Editing a minibinder against a bacterial response regulator

The target is a bacterial response regulator, from the family that pairs a CheY-like receiver domain with a winged-helix DNA-binding domain.

Target sequence: MRPVLLVEDNPDDEQLTLRSLRKSNIANPVLIARNGEEALTILSELKLLPAVVLLDLKLPKLDGFEVLRQIRTSPKLKSLPVVILTSSSEDRDIIESYDSGANSYVRKPVDFTQFVEAVSQLGLYWTLVNNSPP

Starting binder: GYTKATKAEIKELAADYLKAQFPDDPEKQAEELGETLEDVLSLPMWAFYNPDTDVDYDIVKENGEYYYKEVAN

Computed backbone of the complex, before any changes:
Amino acid sequence: MRPVLLVEDNPDDEQLTLRSLRKSNIANPVLIARNGEEALTILSELKLLPAVVLLDLKLPKLDGFEVLRQIRTSPKLKSLPVVILTSSSEDRDIIESYDSGANSYVRKPVDFTQFVEAVSQLGLYWTLVNNSPP
Amino acid sequence: GYTKATKAEIKELAADYLKAQFPDDPEKQAEELGETLEDVLSLPMWAFYNPDTDVDYDIVKENGEYYYKEVAN
């Protein structure tokens, strides 16, 4: 089963995001990166790529925009679904104006309704909740 | 807090996760365990969910040692 990659440096936001995933019936393993460099290293080392990347923009070391840019320029990674975790509506406007290559956005703190909407618009929700289809 | 874990304990956590995900398919459980365990032992931080108990096991690798914490959802 493909993991979810969560790129988040704040442990409180990590825990809230994990809880929201589980409330959404997403039982996938979650691999956690605490900064942008760690995220890219993990993506280079994984044999089974994640089903989705949940990417905080405000990260130490390498920021989330640069992580996203490197994902999109990598032949191996360029098709990965990426959901941006944003702190405010102002950040969302900036993301949209820069044509960032993100697939969707969720405002933090992550709640289960917003998350389900974001992954449903990507067509990923049923894949994530139906790891063993009937 | 975190509890220090042996590799055998990490294998048990991964096996429990796979049993919960594929409850009627022990062949699939065994197939996935080899791949899952390899990734968990090589990468720094994971959360494995058990839907039967509604608990995440947060697994951290630090300096060649493994630790876990139970997180109820």

All structures and binding effects described here were computed, and none was measured.

Trial 1 made two loop edits to the binder, F22L and N73L, and predicted binding was sharply reduced. F22 had only grazed the target's N131, and leucine there found no lasting partner. L73 kept the contact with target R22 and added R19. These small shifts did not explain so large a drop, and the starting design remained the incumbent.

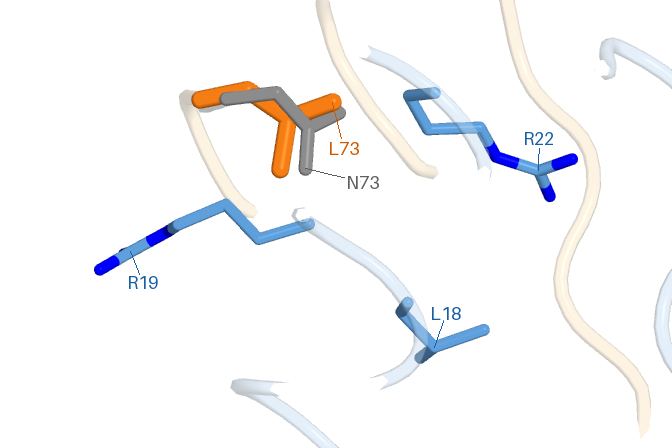
N73L near target L18, R19 and R22, with the old side chain in gray, the new one in orange and target residues in blue. Dashes in these pictures mark polar contacts in a single prediction; some don't hold up in repeat predictions, and the text doesn't count them.

Trial 2 combined D39F, W46M and A47L, which were predicted to be very damaging, leaving no reliable bound structure. W46 had rested against target P3, P29 and L31. A47 had touched target L18 while its backbone hydrogen-bonded to V30 and R22. Leucine may have crowded that close approach, but the loss of the tryptophan or of the peripheral D39 could also have been responsible.

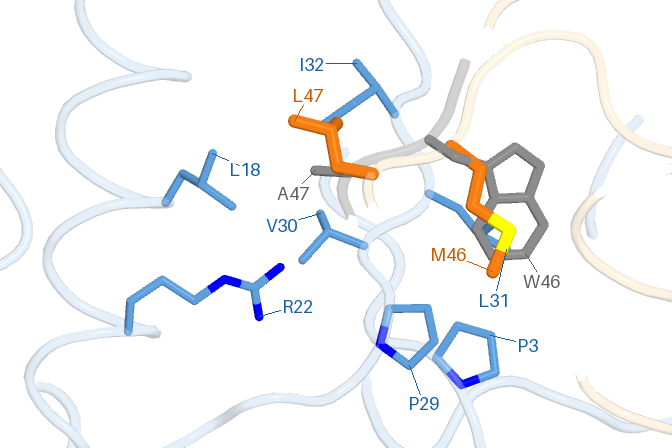
A47L and W46M beside target P3, L18, R22 and P29 through I32.

In trial 3, Y49Q alone was predicted to impair binding severely. The tyrosine, on the binder's second strand, had lain against target R22 and A27, and without it the binder could not be placed with confidence. An aromatic ring offers a broad face to an arginine side chain, which a flexible glutamine probably could not replace.

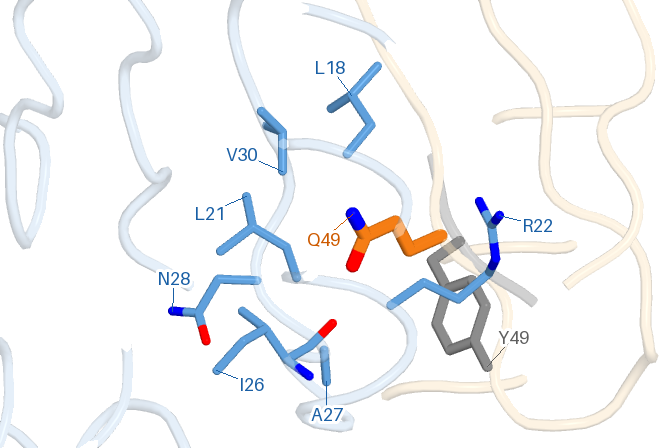
Y49Q with target R22, A27 and their neighbors.

Trial 4 tried M45Y on the same strand, and it was computed to be unfavorable. Tyrosine kept methionine's backbone hydrogen bonding to target I32 and its contacts with I32 and R34, and also reached E38. However, the binder's P44 lost touch with target I42, and A47 lost its hydrogen bond to R22. In this setting the larger ring seems to have unsettled its neighbors.

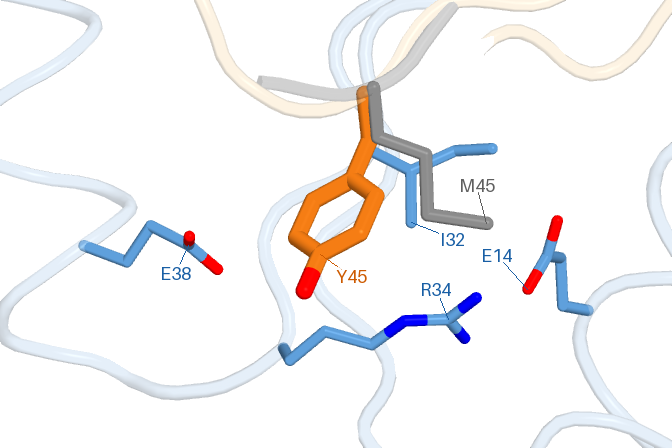
M45Y among target E14, I32, R34 and E38.

With E32L, L43N and T53E in trial 5, predicted binding was greatly reduced. Leucine could not reproduce E32's hydrogen bond to the backbone of target M1. In the loop before the second strand, N43 held on to target L31 but gave up L46, while position 53 stayed off the interface. The bond from A47 to target R22 vanished too, so there were several plausible causes.

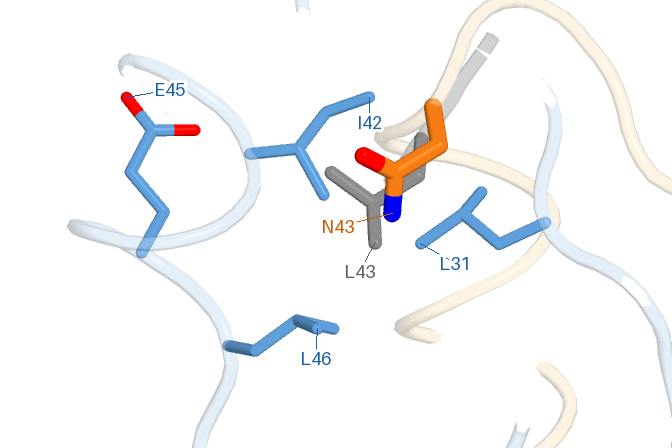
L43N facing target L31, I42, E45 and L46.

Trial 6 paired E31Y with F48M. Predicted binding was improved, and this became the incumbent. Neither new side chain did much directly: position 31 stayed clear of the target, and M48 merely brushed target R22, whereas F48 had leaned on P29. Elsewhere, the binder's D39 gained a hydrogen bond to the backbone of target K47 and V40 met L31, while Q21, L43 and P44 lost contacts. The binder may have settled a little differently, though neither edit could be credited alone.

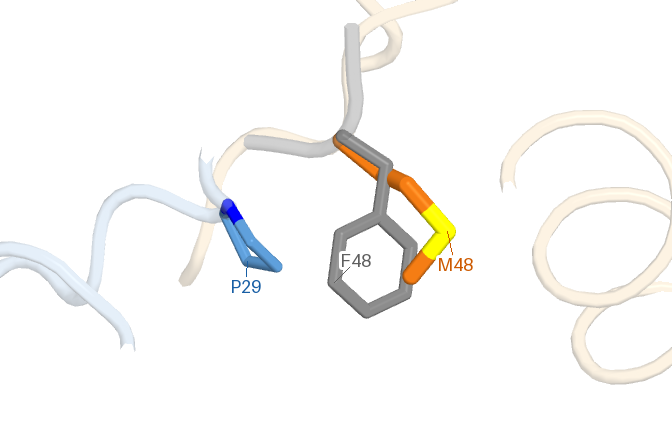
F48M next to target P29.

Trial 7 introduced L18K, A20N and D56A, a set predicted to be highly harmful. No dependable complex emerged. The binder's L18 and A20, both in its first helix, had made little or no target contact, but D56 on the third strand had formed a salt bridge with target R22. Losing that charge pair was a likely cause, although lysine at 18 could also have disturbed the binder's fold.

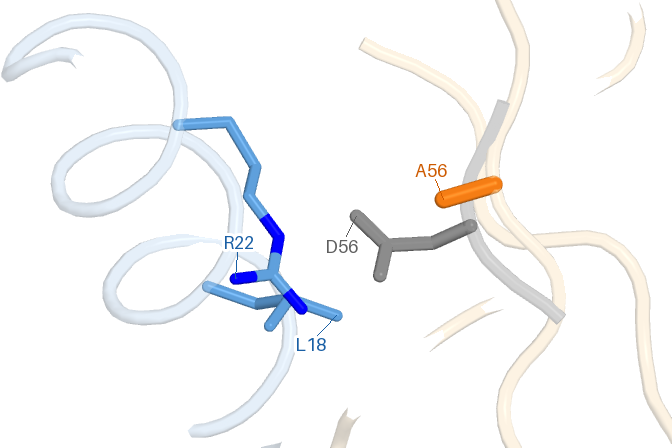
D56A near target L18 and R22, with the variant laid onto the earlier design's pose.

Y17K, M48Q and D56K, in trial 8, were computed to be strongly unfavorable, again without a credible binding mode. Y17 had covered target M1, A27 and P29 and hydrogen-bonded to the A27 backbone, whereas M48 had contributed little. Lysine at 17 removed a ring suited to that nonpolar patch, and lysine at 56 swapped target R22's acidic partner for a like charge. Either might have been enough.

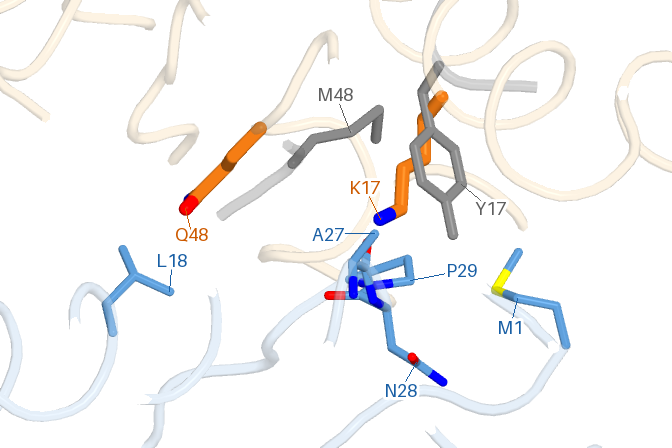
Y17K and M48Q near target M1, L18 and A27 through P29, with the variant laid onto the earlier design's pose.

Trial 9 brought V40K and D56L, and predicted binding was heavily reduced, with the binder's position left uncertain. V40, on the second helix, had touched target L31, a greasy partner poorly suited to lysine. Leucine at 56 could not form the salt bridge to target R22. Every removal of this acid had fared badly, though always alongside other edits.

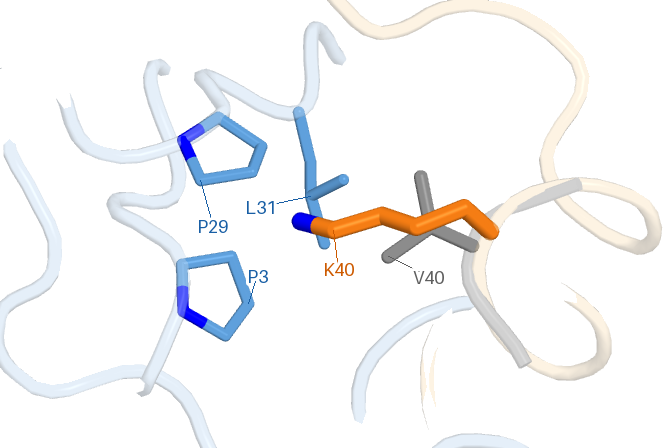
V40K near target P3, P29 and L31, with the variant laid onto the earlier design's pose.

The single edit of trial 10, Q21L, was predicted to be helpful and was carried forward. Glutamine, in the first helix, had hydrogen-bonded to the backbone of target N131 and touched S132 and P133. Leucine sat against target M1 instead, and the binder's W46 regained P29, though N73 let go of R22. A nonpolar contact with methionine was apparently worth more than the bond to the target's tail.

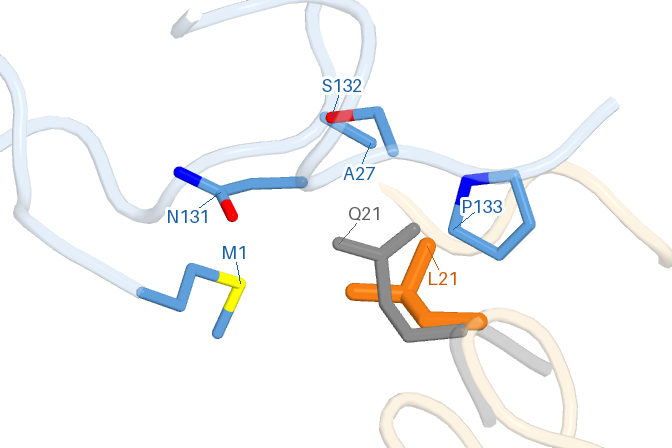
Q21L with target M1, A27 and N131 through P133.

Trial 11 changed the same position with L21K, which was predicted to be very harmful. Lysine lost target M1 and only skimmed A27, N28 and N130 through S132. The binder's L37 and W46 both slipped off target P29, and new contacts elsewhere did not compensate. This supported the inference that position 21 needed a hydrophobic side chain, and leucine stayed.

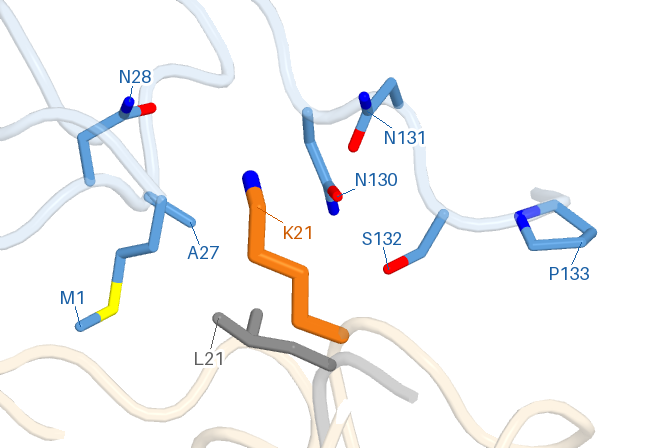
L21K with target M1, A27, N28 and N130 through P133.

Trial 12 made three edits, L43Q, D56E and Y66F, and predicted binding was improved, giving a new incumbent. Q43 touched target L31 and I42 just as leucine had. The longer E56 preserved the salt bridge with target R22 and also reached L18, while position 66 remained outside the interface. Target P29 exchanged the binder's L37 and W46 for V40, and D39 gained a hydrogen bond to the target's L48 backbone. Which edit mattered most was unresolved.

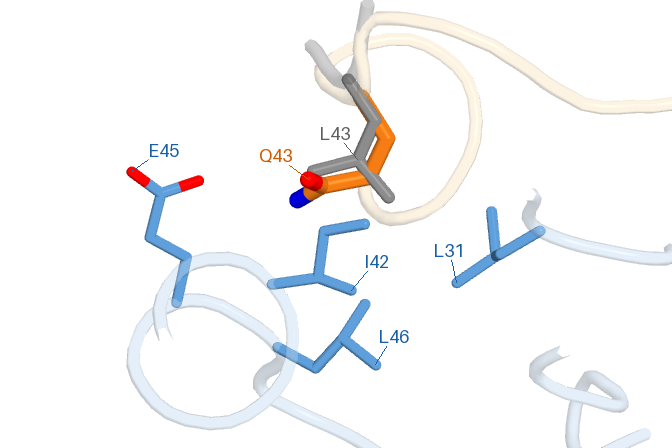
L43Q beside target L31, I42, E45 and L46.

In trial 13, D39H was predicted to impair binding drastically, and no trustworthy complex was found. D39, on the second helix, had nestled against target L46 and K47 and hydrogen-bonded to the backbone of K47 and L48. A compact carboxylate is well suited to accepting bonds from a loop's backbone amides. Histidine, bulkier and lacking the negative charge, probably could not do the same.

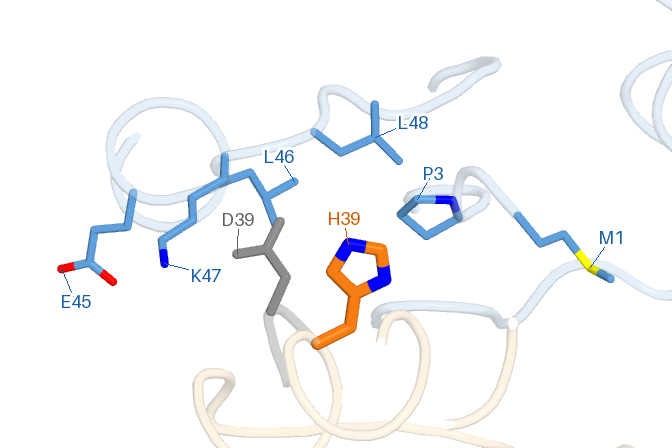
D39H near target M1, P3 and E45 through L48.

Trial 14 tested Q43G, and predicted binding was reduced. Removing the side chain removed its contacts with target L31 and I42. The binder's P44 picked up target E38 and I42, and T36 bonded to the M1 backbone, but these gains fell short. The patch seemed to need covering, and glycine may also have loosened the loop.

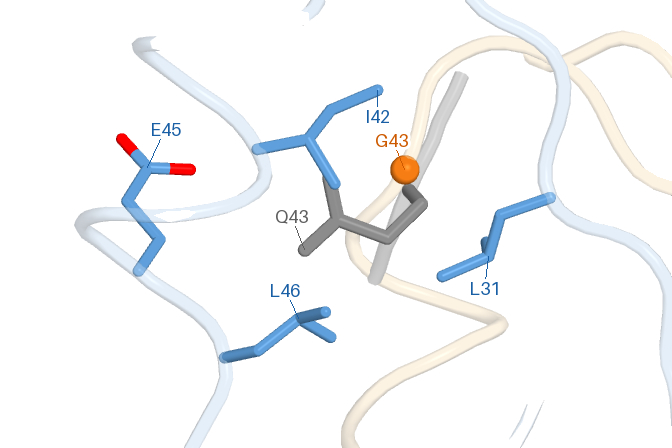
Q43G beside target L31, I42, E45 and L46.

Trial 15 grouped L21Q, E32D and E56D, which together were computed to be unfavorable. Leucine at 21 had touched target M1, A27 and V129, whereas glutamine only grazed A27 and N131. The shorter acids kept their polar bonds, but D32 no longer lay against target M1 and D56 no longer reached L18. Lost nonpolar contact was a plausible cause, in line with trial 10.

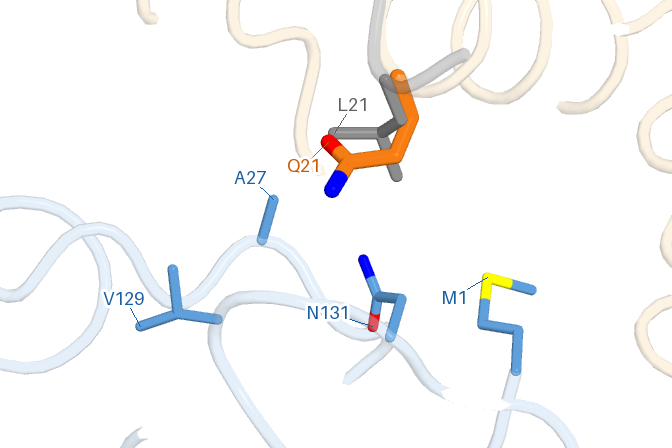
L21Q with target M1, A27, V129 and N131.

Trial 16 combined M45Y, W46F and D58L. The set was predicted to be advantageous and became the incumbent. Y45 kept its hold on target I32 and R34, and now also touched and hydrogen-bonded to E14. F46 met target L31 as tryptophan had. L58 gave up a hydrogen bond to target Q15 and lay loosely by E14, L18 and I32. Since M45Y alone had been unfavorable in trial 4, its value apparently depended on context. Removing an acid near target E14 may have helped, but no variant tested that separately.

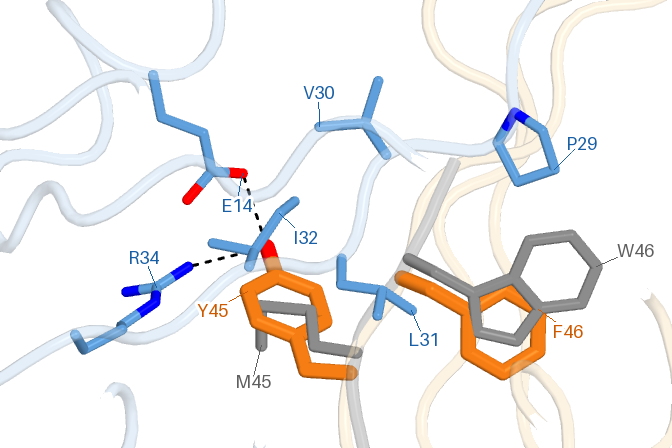
M45Y and W46F along target E14, P29 through I32, and R34.

D39I, Q43N and N73S made up trial 17, and predicted binding was reduced. Isoleucine abandoned D39's bonds to the backbone of target K47 and L48, and touched P3 and L31 instead. Q43 had spanned target L31, I42 and L46 and hydrogen-bonded to E45, but the shorter asparagine reached only L31. Position 73 was marginal either way. The binder's V40 also lost target P29 and L31, and Y17 lost A27, suggesting a wider loosening.

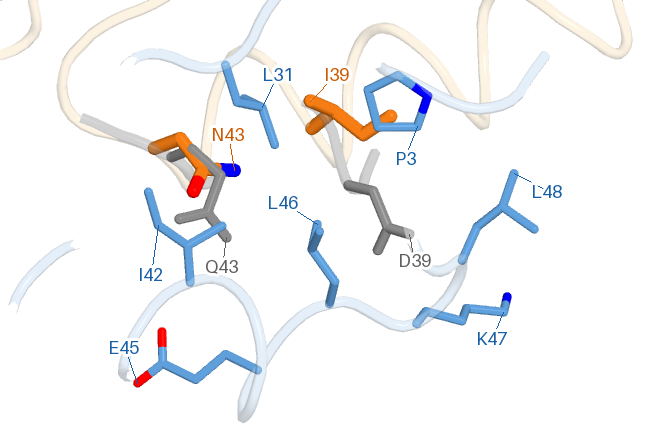
D39I and Q43N with target P3, L31, I42 and E45 through L48.

Trial 18 applied D39R, Q43K and F46V, which were predicted to be severely damaging and yielded no convincing bound arrangement. Arginine put a positive charge where aspartate had bonded to the backbone at target K47 and L48. Lysine brought another to the largely hydrophobic patch of target L31, I42 and L46, and valine offered L31 less surface than phenylalanine. Their separate effects could not be told apart.

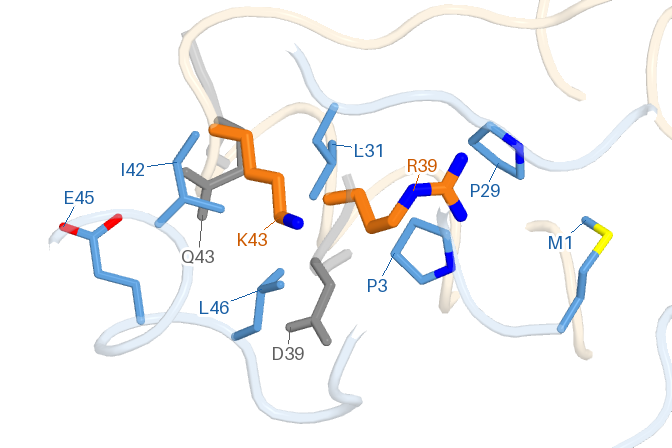
Q43K and D39R near target M1, P3, P29, L31, I42, E45 and L46, with the variant laid onto the earlier design's pose.

The best design overall came from trial 16, carrying Q21L, E31Y, L43Q, M45Y, W46F, F48M, D56E, D58L and Y66F. Its interface was modelled with confidence, and its predicted binding was greatly improved over the start.

Final binder: GYTKATKAEIKELAADYLKALFPDDPEKQAYELGETLEDVLSQPYFAMYNPDTDVEYLIVKENGEFYYKEVAN

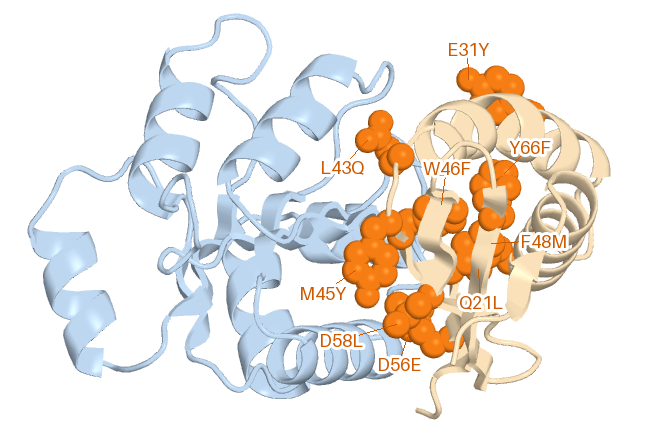
The whole final complex, with the target in pale blue, the binder in pale orange and side chains that differ from the start as orange spheres.

The predictions favored a binder whose second strand paired with the target's, through backbone bonds from positions 45 and 47 to target I32 and V30. The best design had alanine at 47, an aromatic ring at 46 against target L31, and tyrosine at 45 reaching E14, the last favorable only alongside other edits. Single edits gave the firmest lessons: leucine at 21 against target M1, aspartate at 39 for the K47 and L48 backbone, tyrosine at 49 against R22, and a substantial side chain at 43, such as glutamine, over L31 and I42. Grouped edits pointed more tentatively to an acid at 56 for target R22, tyrosine at 17 and glutamate at 32 around M1, and valine at 40 against P29 and L31. The predictions argued for avoiding lysine at the nonpolar contacts, shorter side chains at 43, and the loss of the ring at 49 or the acids at 39 and 56.